Researcher: The target is the YopX protein domain-containing protein from Chlamydiia, and the binder is a nanobody, with both chains numbered straight through from their first residue.
Target sequence: MNITHYTGYFHDGTLLKIDHRDNRIVFTLESAEVDPLEIGDKSILSQSNTLFGKLHLNEIKSIKVDPQPCKKMLCKTHDSGEILDLEVSSGKIFLLISWADYPPKPETNDVSSIEIEAEHIYWENMPSAKGYKFRR
Starting nanobody: QVKLEESGGGLVQAGRSLRLSCAASEHLLRIFLMGWFRQAPGKERESVAVIIIRIGETSYADSVKGRFTISRDNAKKTLYLQMNSLKPEDTAVYYCAALKRPRREFDSWGQGTQVTVSS

Predicted complex (target, then binder):
Amino acid sequence: MNITHYTGYFHDGTLLKIDHRDNRIVFTLESAEVDPLEIGDKSILSQSNTLFGKLHLNEIKSIKVDPQPCKKMLCKTHDSGEILDLEVSSGKIFLLISWADYPPKPETNDVSSIEIEAEHIYWENMPSAKGYKFRR
Amino acid sequence: QVKLEESGGGLVQAGRSLRLSCAASEHLLRIFLMGWFRQAPGKERESVAVIIIRIGETSYADSVKGRFTISRDNAKKTLYLQMNSLKPEDTAVYYCAALKRPRREFDSWGQGTQVTVSS
């Protein structure tokens, strides 16, 4: 699935998780609710009619976080983020995030622009993910 | 709005355990965040625990860390709060809350269930 054709659905979506290890970043993202009639293949949508999955960035070349530059490992410092804009091109992504924290944490109004250059960028679509791992 | 109904409250001796349940009117994967709040007489309502439903990430108030566990069963439309090692200070009305979209304020609340912890 080529995510560049679907990035518009991520406006008002959610940044759920950031995993940054070594030279690799993975964003767990969920789109806003999609009208199934706008999608030719309904099987790409989750039970909630969203695009849910992971954006993989391998062999990171640069990371810019504005207005607060992040010089080290990129990490999620807030509970979640609303995606205001997502752009994906060959070798580059841009994310504009309005951060959110939930009780017991105090509220936040932080906004970040995240720009990453990487050698390989691809989307892992996860429409069948349950989002919960029940332990016995 | 999601309809929420708590159960499992009651009178319990200090040091014992209690499990609260919250029934939701829809499948939990349609809800972004759920949580438990509590309000003791004469005090402001406070957060106890929250969970991001899609990914299972949890957060707890310092006063309950290590004693309370939030969990859910998405298919059963049920949120839980396991309360161990209860103290008299845990006496409160406990509320289930839900937030359908990432926002600052929870938009659905249950009616509350009373938990009373005796010495």
Structures and outcomes here are all computed, not measured, and real binding may differ. If we swap in the Leu29→Gln and Pro102→Tyr mutant, does the nanobody hold onto the target any differently?

Modeller: Yes, it is predicted to lose hold badly, so the starting design remains the working design. Leu29, in the first CDR loop, lightly touches target Gln47, Ser48 and Lys130; Pro102, in the third, packs against target Thr14. The model finds no clear placement for either new side chain. Bulky Tyr102 may not fit where compact proline did, but the pair can't be separated.

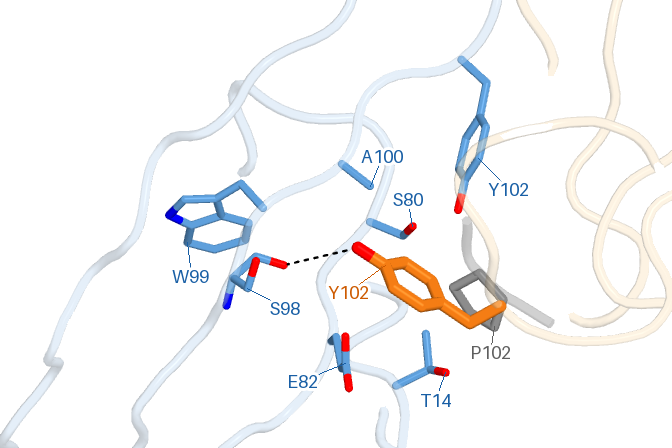
Close-up of Pro102→Tyr, with the old side chain gray, the new one orange and target residues, including Thr14 and Tyr102, blue. Throughout, dashed lines are the polar contacts of just the one model drawn; a bond that most other predictions lack is treated as absent in the text.

Researcher: Val50→Ile with Ser59→Phe: good idea or bad idea for binding?

Modeller: Bad idea; predicted binding drops, and the working design stays. Both positions belong to the second CDR loop. Val50 brushes target Pro103 and Ser59 brushes target Pro104. The mutant's pose is too uncertain to show what replaces those touches. Both substitutions add bulk, so crowding against the prolines is a plausible inference, with no way to say which one matters more.

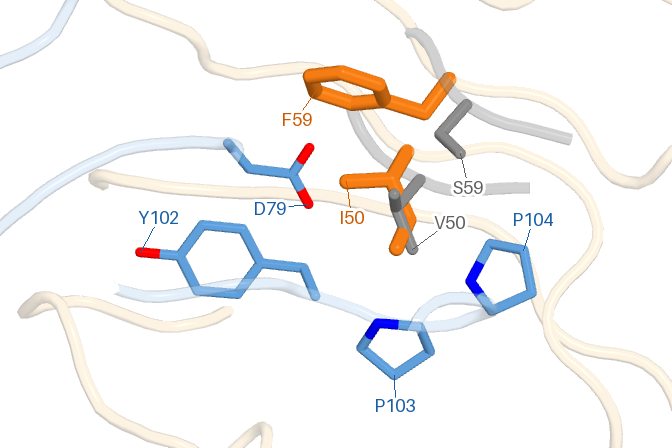
Close-up of Val50→Ile and Ser59→Phe beside target residues Pro103 and Pro104.

Researcher: Describe the change in predicted affinity resulting from Pro102→Thr alone.

Modeller: Predicted affinity falls, and the working design is kept. Pro102 again starts out packed on target Thr14, and Thr102 has no dependable position in the model. This time the loss belongs to a single substitution. Proline's ring stiffens the backbone, which neither threonine nor tyrosine can do, so a less settled third loop is one possible reason.

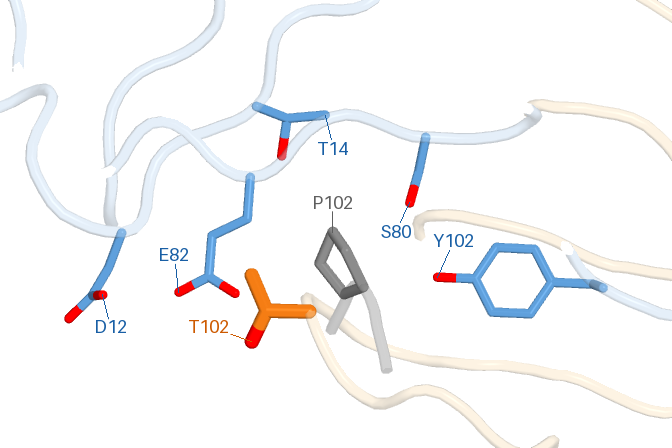
Close-up of Pro102→Thr near target residues Thr14 and Tyr102.

Researcher: If we swap in Arg30→Leu, does the nanobody grip the target any differently?

Modeller: Yes, it is predicted to hold on better, and Leu30 is carried forward. Arg30, in the first CDR loop, has no steady contact with the target. Leu30 packs on target Gln47 and Ser48, while the nanobody's Arg54 gains a hydrogen bond to target Ser46. Probably an uncharged, greasy side chain settles against this surface more easily than a charged one that had no partner.

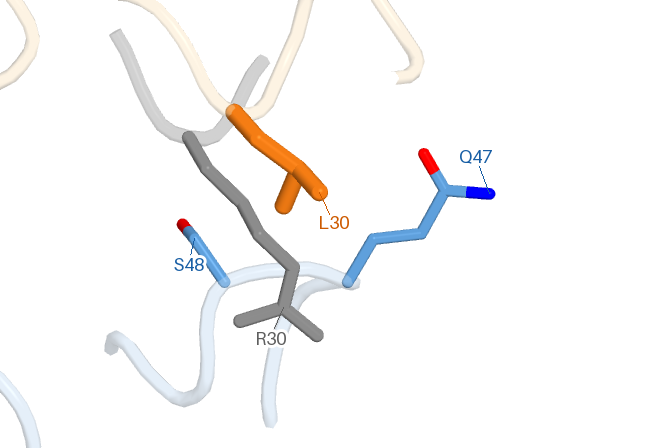
Close-up of Arg30→Leu facing target residues Gln47 and Ser48.

Researcher: Now Leu28→Pro plus Leu99→Lys, on top of Leu30. Good or bad for binding?

Modeller: Bad; predicted binding drops steeply, and the Leu30 design stays in place. Leu28, in the first CDR loop, makes no steady contact, and Leu99, in the third, only grazes target Tyr102. Neither replacement can be placed reliably. Proline may disturb the first loop's backbone, and lysine brings a charge to a greasy spot; either could be responsible.

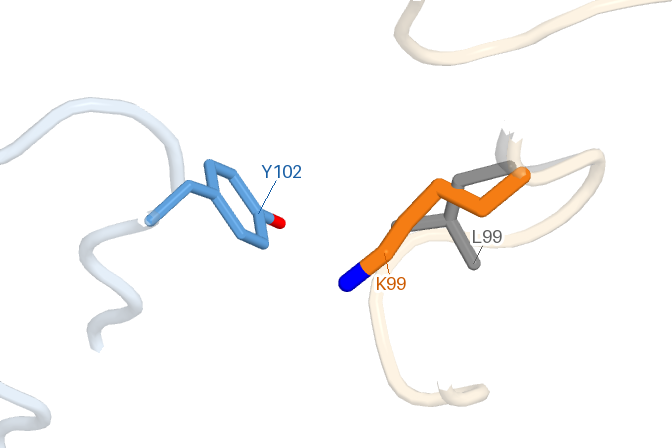
Close-up of Leu99→Lys next to target residue Tyr102.

Researcher: Describe the change in predicted affinity when Arg54→Gly and Glu57→Asn are made together.

Modeller: Predicted affinity falls sharply, so the working design is unchanged. Both residues sit in the second CDR loop. Arg54 packs on target Leu16 and Phe52, forms a salt bridge with target Glu30 and hydrogen-bonds to target Ser46. Glu57 forms a salt bridge with target Lys76. The mutant has no trustworthy pose, but glycine and asparagine carry no charge, so neither can rebuild a salt bridge. That likely explains much of the loss, though not how it divides.

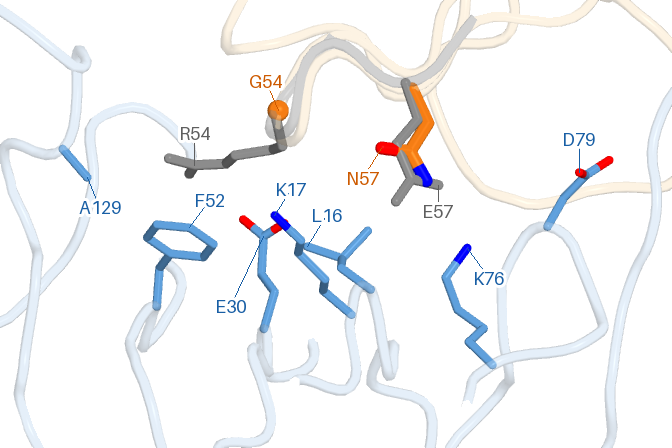
Close-up of Arg54→Gly and Glu57→Asn, with the mutant laid onto the earlier design's pose, near target residues Glu30, Phe52 and Lys76.

Researcher: Does the nanobody hold on any differently with Leu30→Ile and Phe32→Arg?

Modeller: Yes, it is predicted to lose much of its hold, and the working design stands. In the first CDR loop, Leu30 packs on target Gln47 and Ser48, and Phe32 packs on target Tyr102. The model can't settle where Ile30 and Arg32 go. Trading an aromatic ring for a charged chain beside a tyrosine is the likelier problem, but that is inference, since Ile30 came along too.

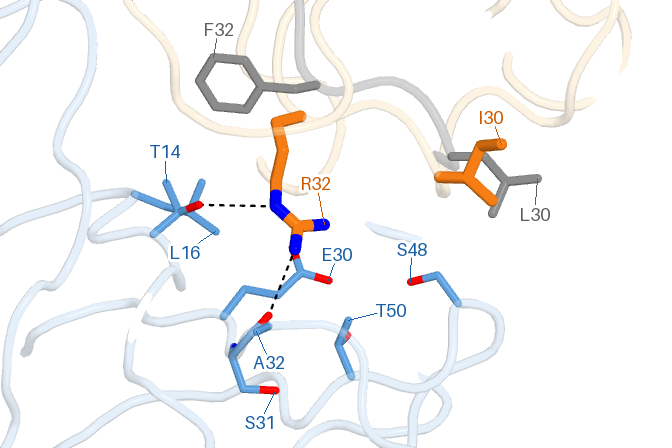
Close-up of Leu30→Ile and Phe32→Arg near target residues Leu16, Ser48 and Thr50.

Researcher: Arg103→Lys with Arg104→Tyr, both in the third CDR loop: good idea or bad?

Modeller: Neither, really; predicted binding holds about steady, and the working design is kept. Residue 103 lightly touches target Tyr102 either way. Arg104 hydrogen-bonds to the backbone of target Asp101 and Lys105 and packs on Pro103 and Glu107. Tyr104 keeps only the Lys105 bond but packs more widely, on Asp101, Tyr102, Pro103, Pro106 and Glu107. The broad aromatic ring may make up for the lost hydrogen bond.

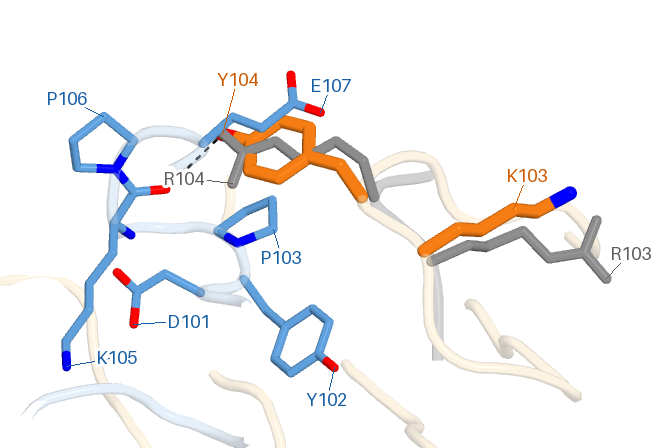
Close-up of Arg103→Lys and Arg104→Tyr among target residues Asp101, Tyr102, Lys105 and Glu107.

Researcher: Describe the change in predicted affinity from Leu30→Ile and Leu33→Tyr.

Modeller: Predicted affinity falls sharply, and nothing is carried forward. Leu30 packs on target Gln47 and Ser48, while Leu33, in the same first CDR loop, packs on target Tyr102. The new side chains have no clear resting place. Tyrosine is larger and more polar than leucine, so it may fit poorly at 33, but Ile30 could share the blame.

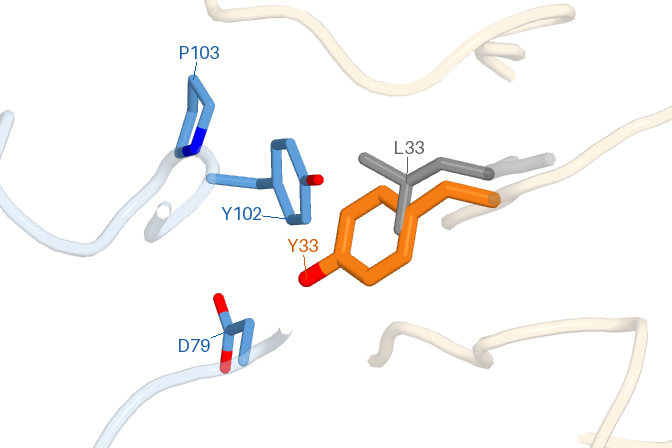
Close-up of Leu33→Tyr near target residues Asp79, Tyr102 and Pro103.

Researcher: If Arg104→Pro goes in by itself, does the hold change?

Modeller: Yes, it is predicted to weaken greatly, so Arg104 stays. Arg104's hydrogen bonds to the backbone of target Asp101 and Lys105 disappear, as does its packing on Pro103. Pro104 keeps just a light touch on Glu107. Proline's side chain can't form hydrogen bonds and has little reach, which fits the loss well.

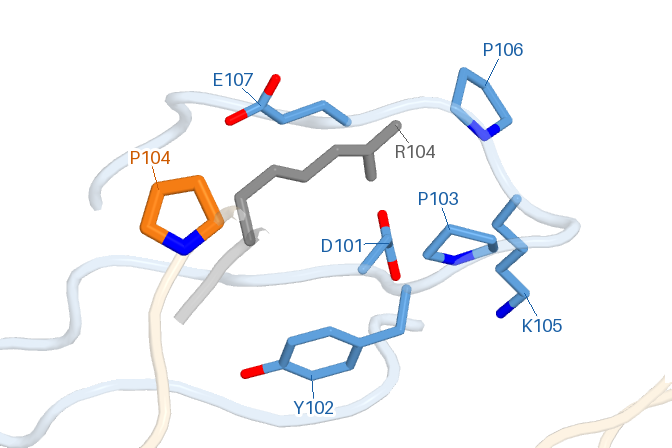
Close-up of Arg104→Pro beside target residues Asp101, Pro103, Lys105 and Glu107.

Researcher: Leu29→Phe with Arg104→Asn: good idea or bad idea?

Modeller: Bad idea; predicted binding drops, and the working design remains. Leu29 packs on target Lys130; Phe29 packs on Gln47 instead, and its backbone hydrogen-bonds to Ser48. Asn104 contacts only Glu107, by packing and a hydrogen bond, giving up Arg104's bonds to the Asp101 and Lys105 backbone. Asparagine is shorter than arginine, so lost reach is a reasonable suspect, though the pair leaves it unproven.

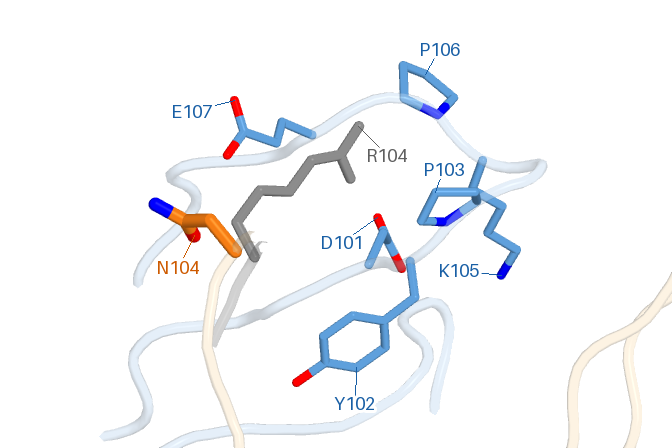
Close-up of Arg104→Asn near target residues Asp101, Lys105 and Glu107.

Researcher: Describe the change in predicted affinity from Glu57→Asp and Arg103→Ser.

Modeller: Predicted affinity rises, and both substitutions join the working design. Glu57 forms a salt bridge with target Lys76; Asp57 does so with both Lys17 and Lys76. Ser103 lightly touches target Tyr102, just as Arg103 did. The extra charge pairing is the most visible gain, but losing a positive charge at 103 might also help.

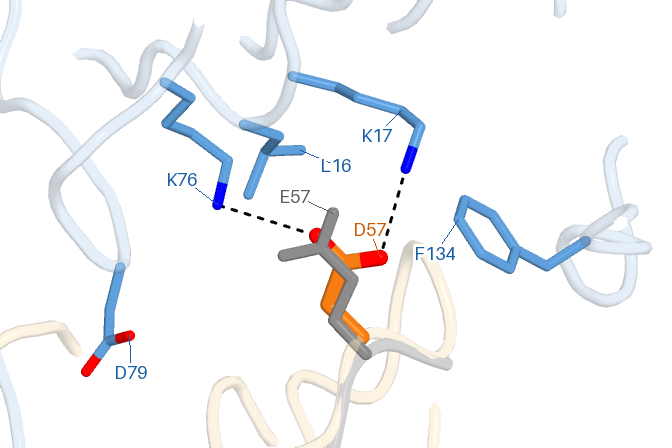
Close-up of Glu57→Asp facing target residues Lys17 and Lys76.

Researcher: With Asp57 and Ser103 in place, does Phe32→Met alter the hold?

Modeller: Yes, a large loss is predicted, and Phe32 is retained. Phe32 packs on target Tyr102, whereas Met32 has no position the model can commit to. Methionine is greasy too, so greasiness alone seems insufficient here. Phenylalanine's flat, rigid ring probably matters, which would also fit the poor result with arginine.

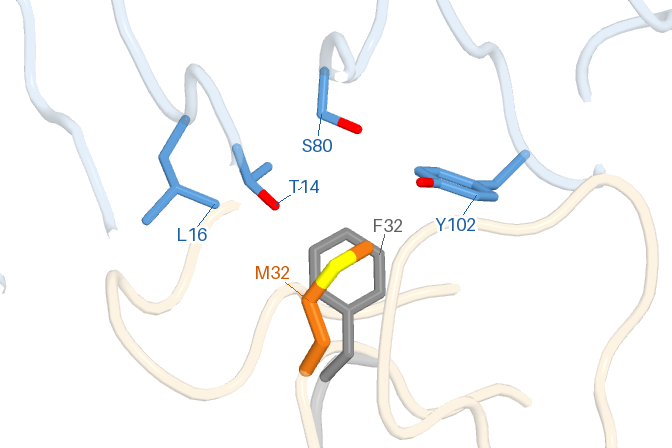
Close-up of Phe32→Met near target residues Thr14, Leu16 and Tyr102.

Researcher: And Leu29→Phe alone, good or bad for binding?

Modeller: Neither; predicted binding stays about level, and Leu29 is kept. Leu29 packs on target Lys130. Phe29 packs on Gln47 as well, and the nanobody's Arg54 gains a hydrogen bond to the backbone of target Ala129. Those additions bring no predicted benefit, and the contacts don't say why. The result does shift suspicion for the earlier paired loss towards Asn104, with the caution that the working design has changed since.

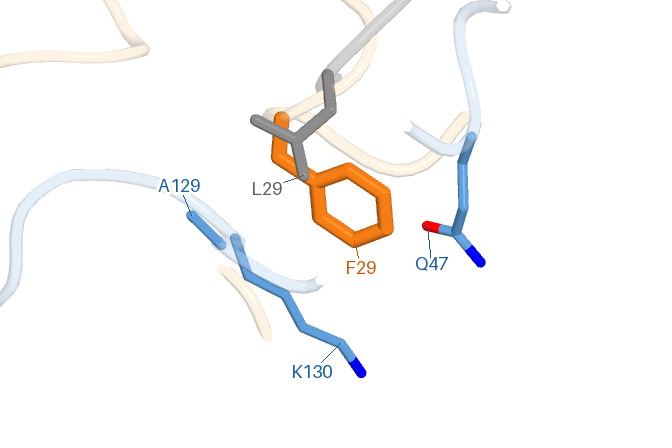
Close-up of Leu29→Phe beside target residues Gln47, Ala129 and Lys130.

Researcher: Describe the change in predicted affinity from Leu33→Tyr with Ser103→Gly.

Modeller: Predicted affinity falls sharply, and the working design holds its place. Tyr33 still packs on target Tyr102 and even adds a hydrogen bond to the backbone of Pro103. Gly103 makes only light touches. Elsewhere, the nanobody's Ser47 loses its packing on target Pro103 and Ile52 loses Asp79, while Phe32, Pro102 and Phe106 gain contacts. That mixed tally doesn't explain so large a fall.

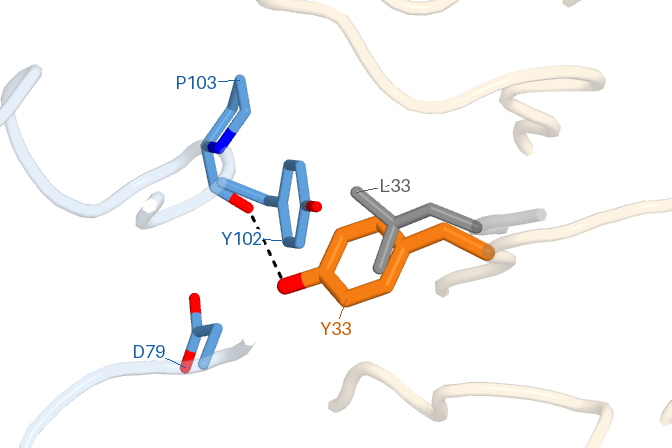
Close-up of Leu33→Tyr near target residues Asp79, Tyr102 and Pro103.

Researcher: If we swap in Leu29→Tyr, is there any difference in hold?

Modeller: Not really; it is predicted to stay about the same, so Leu29 remains. Tyr29 leaves target Lys130, packs on Gln47 and hydrogen-bonds to Ser48 through its own backbone. Meanwhile, the nanobody's Arg54 loses a hydrogen bond to Ser48. The gains and losses may roughly cancel.

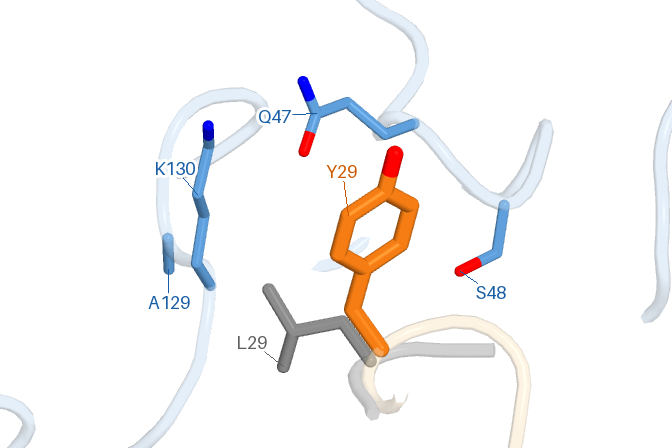
Close-up of Leu29→Tyr near target residues Gln47, Ser48 and Lys130.

Researcher: Ser103→Arg and Phe106→Asn, both in the third CDR loop: good idea or bad?

Modeller: Bad idea; predicted binding drops steeply, and the working design is unchanged. Ser103 and Phe106 lightly touch target Tyr102 and Pro103, respectively. The replacements can't be placed with any certainty. Small, polar Asn106 can't offer a proline the greasy surface that phenylalanine does, a possible cause, but Arg103 changed alongside it.

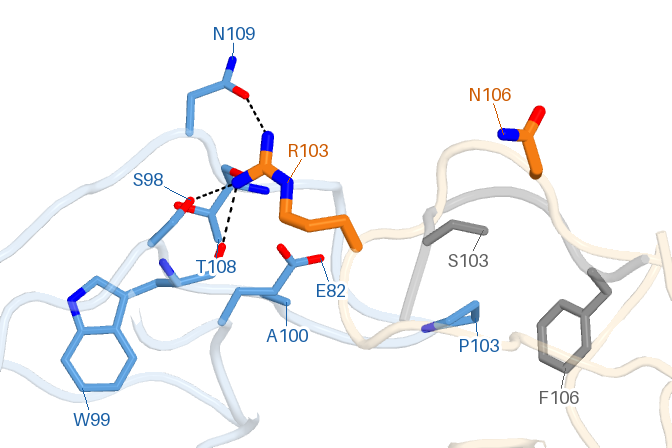
Close-up of Ser103→Arg and Phe106→Asn near target residues Trp99, Pro103 and Asn109.

Researcher: Describe the change in predicted affinity from Ser59→Gly and Leu99→Thr.

Modeller: Predicted affinity rises, and both substitutions are carried forward. Gly59 keeps a light touch on target Pro104 but not Lys105, and Thr99 loses Leu99's slight contact with Tyr102. Elsewhere, the nanobody's Phe32 gains packing on target Leu16 and Ala61 on Pro104, while Asn74 loses a hydrogen bond to the Lys130 backbone. Smaller Gly59 may ease the fit near Pro104, but the contacts don't settle which substitution helps.

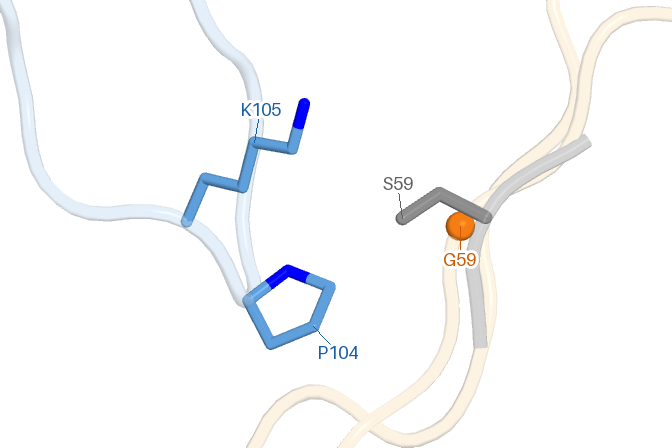
Close-up of Ser59→Gly beside target residues Pro104 and Lys105.

Researcher: Where does that leave the nanobody?

Modeller: This last mutant is the best overall, with predicted affinity far above the start. It carries Arg30→Leu, Glu57→Asp, Ser59→Gly, Leu99→Thr and Arg103→Ser.
Final nanobody: QVKLEESGGGLVQAGRSLRLSCAASEHLLLIFLMGWFRQAPGKERESVAVIIIRIGDTGYADSVKGRFTISRDNAKKTLYLQMNSLKPEDTAVYYCAATKRPSREFDSWGQGTQVTVSS

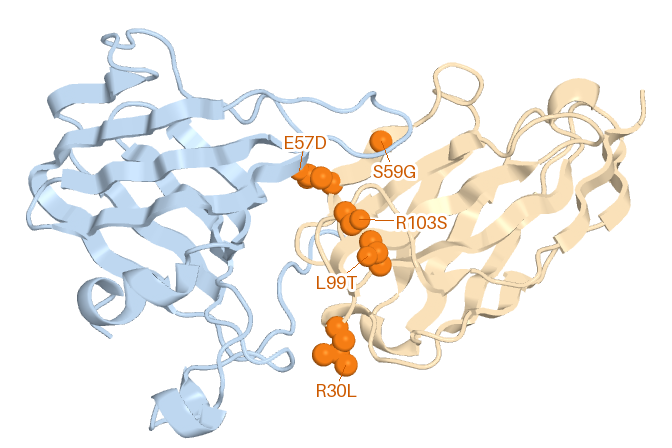
The whole final complex, with the target pale blue, the nanobody pale orange and the side chains that differ from the start shown as orange spheres.

Researcher: So what does this target want from a binder?

Modeller: The predictions favor a greasy first CDR loop. Phe32 should stay aromatic, packed on target Thr14, Leu16 and Tyr102; methionine alone costs a lot. Leu30 suits Gln47 and Ser48 better than arginine. Leu33 looks worth keeping, since tyrosine appears only in losing pairs. Position 29 is forgiving: leucine, phenylalanine and tyrosine score alike, while glutamine has been seen only in a losing pair.

In the second loop, they favor charges that match the target's: Arg54 for Glu30, and an acid at 57 for Lys76. Removing both charges together is costly, and aspartate at 57 came with a gain, though a shared one. Near Pro104, small Gly59 was part of a gain and bulky Phe59 part of a loss.

In the third loop, position 104 needs reach and a side chain that can hydrogen-bond to the target's backbone around Asp101 and Lys105. Arginine does this, and tyrosine looks comparable; proline fails, and asparagine is doubtful. Pro102 is best left alone. Avoid lysine at 99 and asparagine at 106 unless each is tested singly, because their losses came in pairs.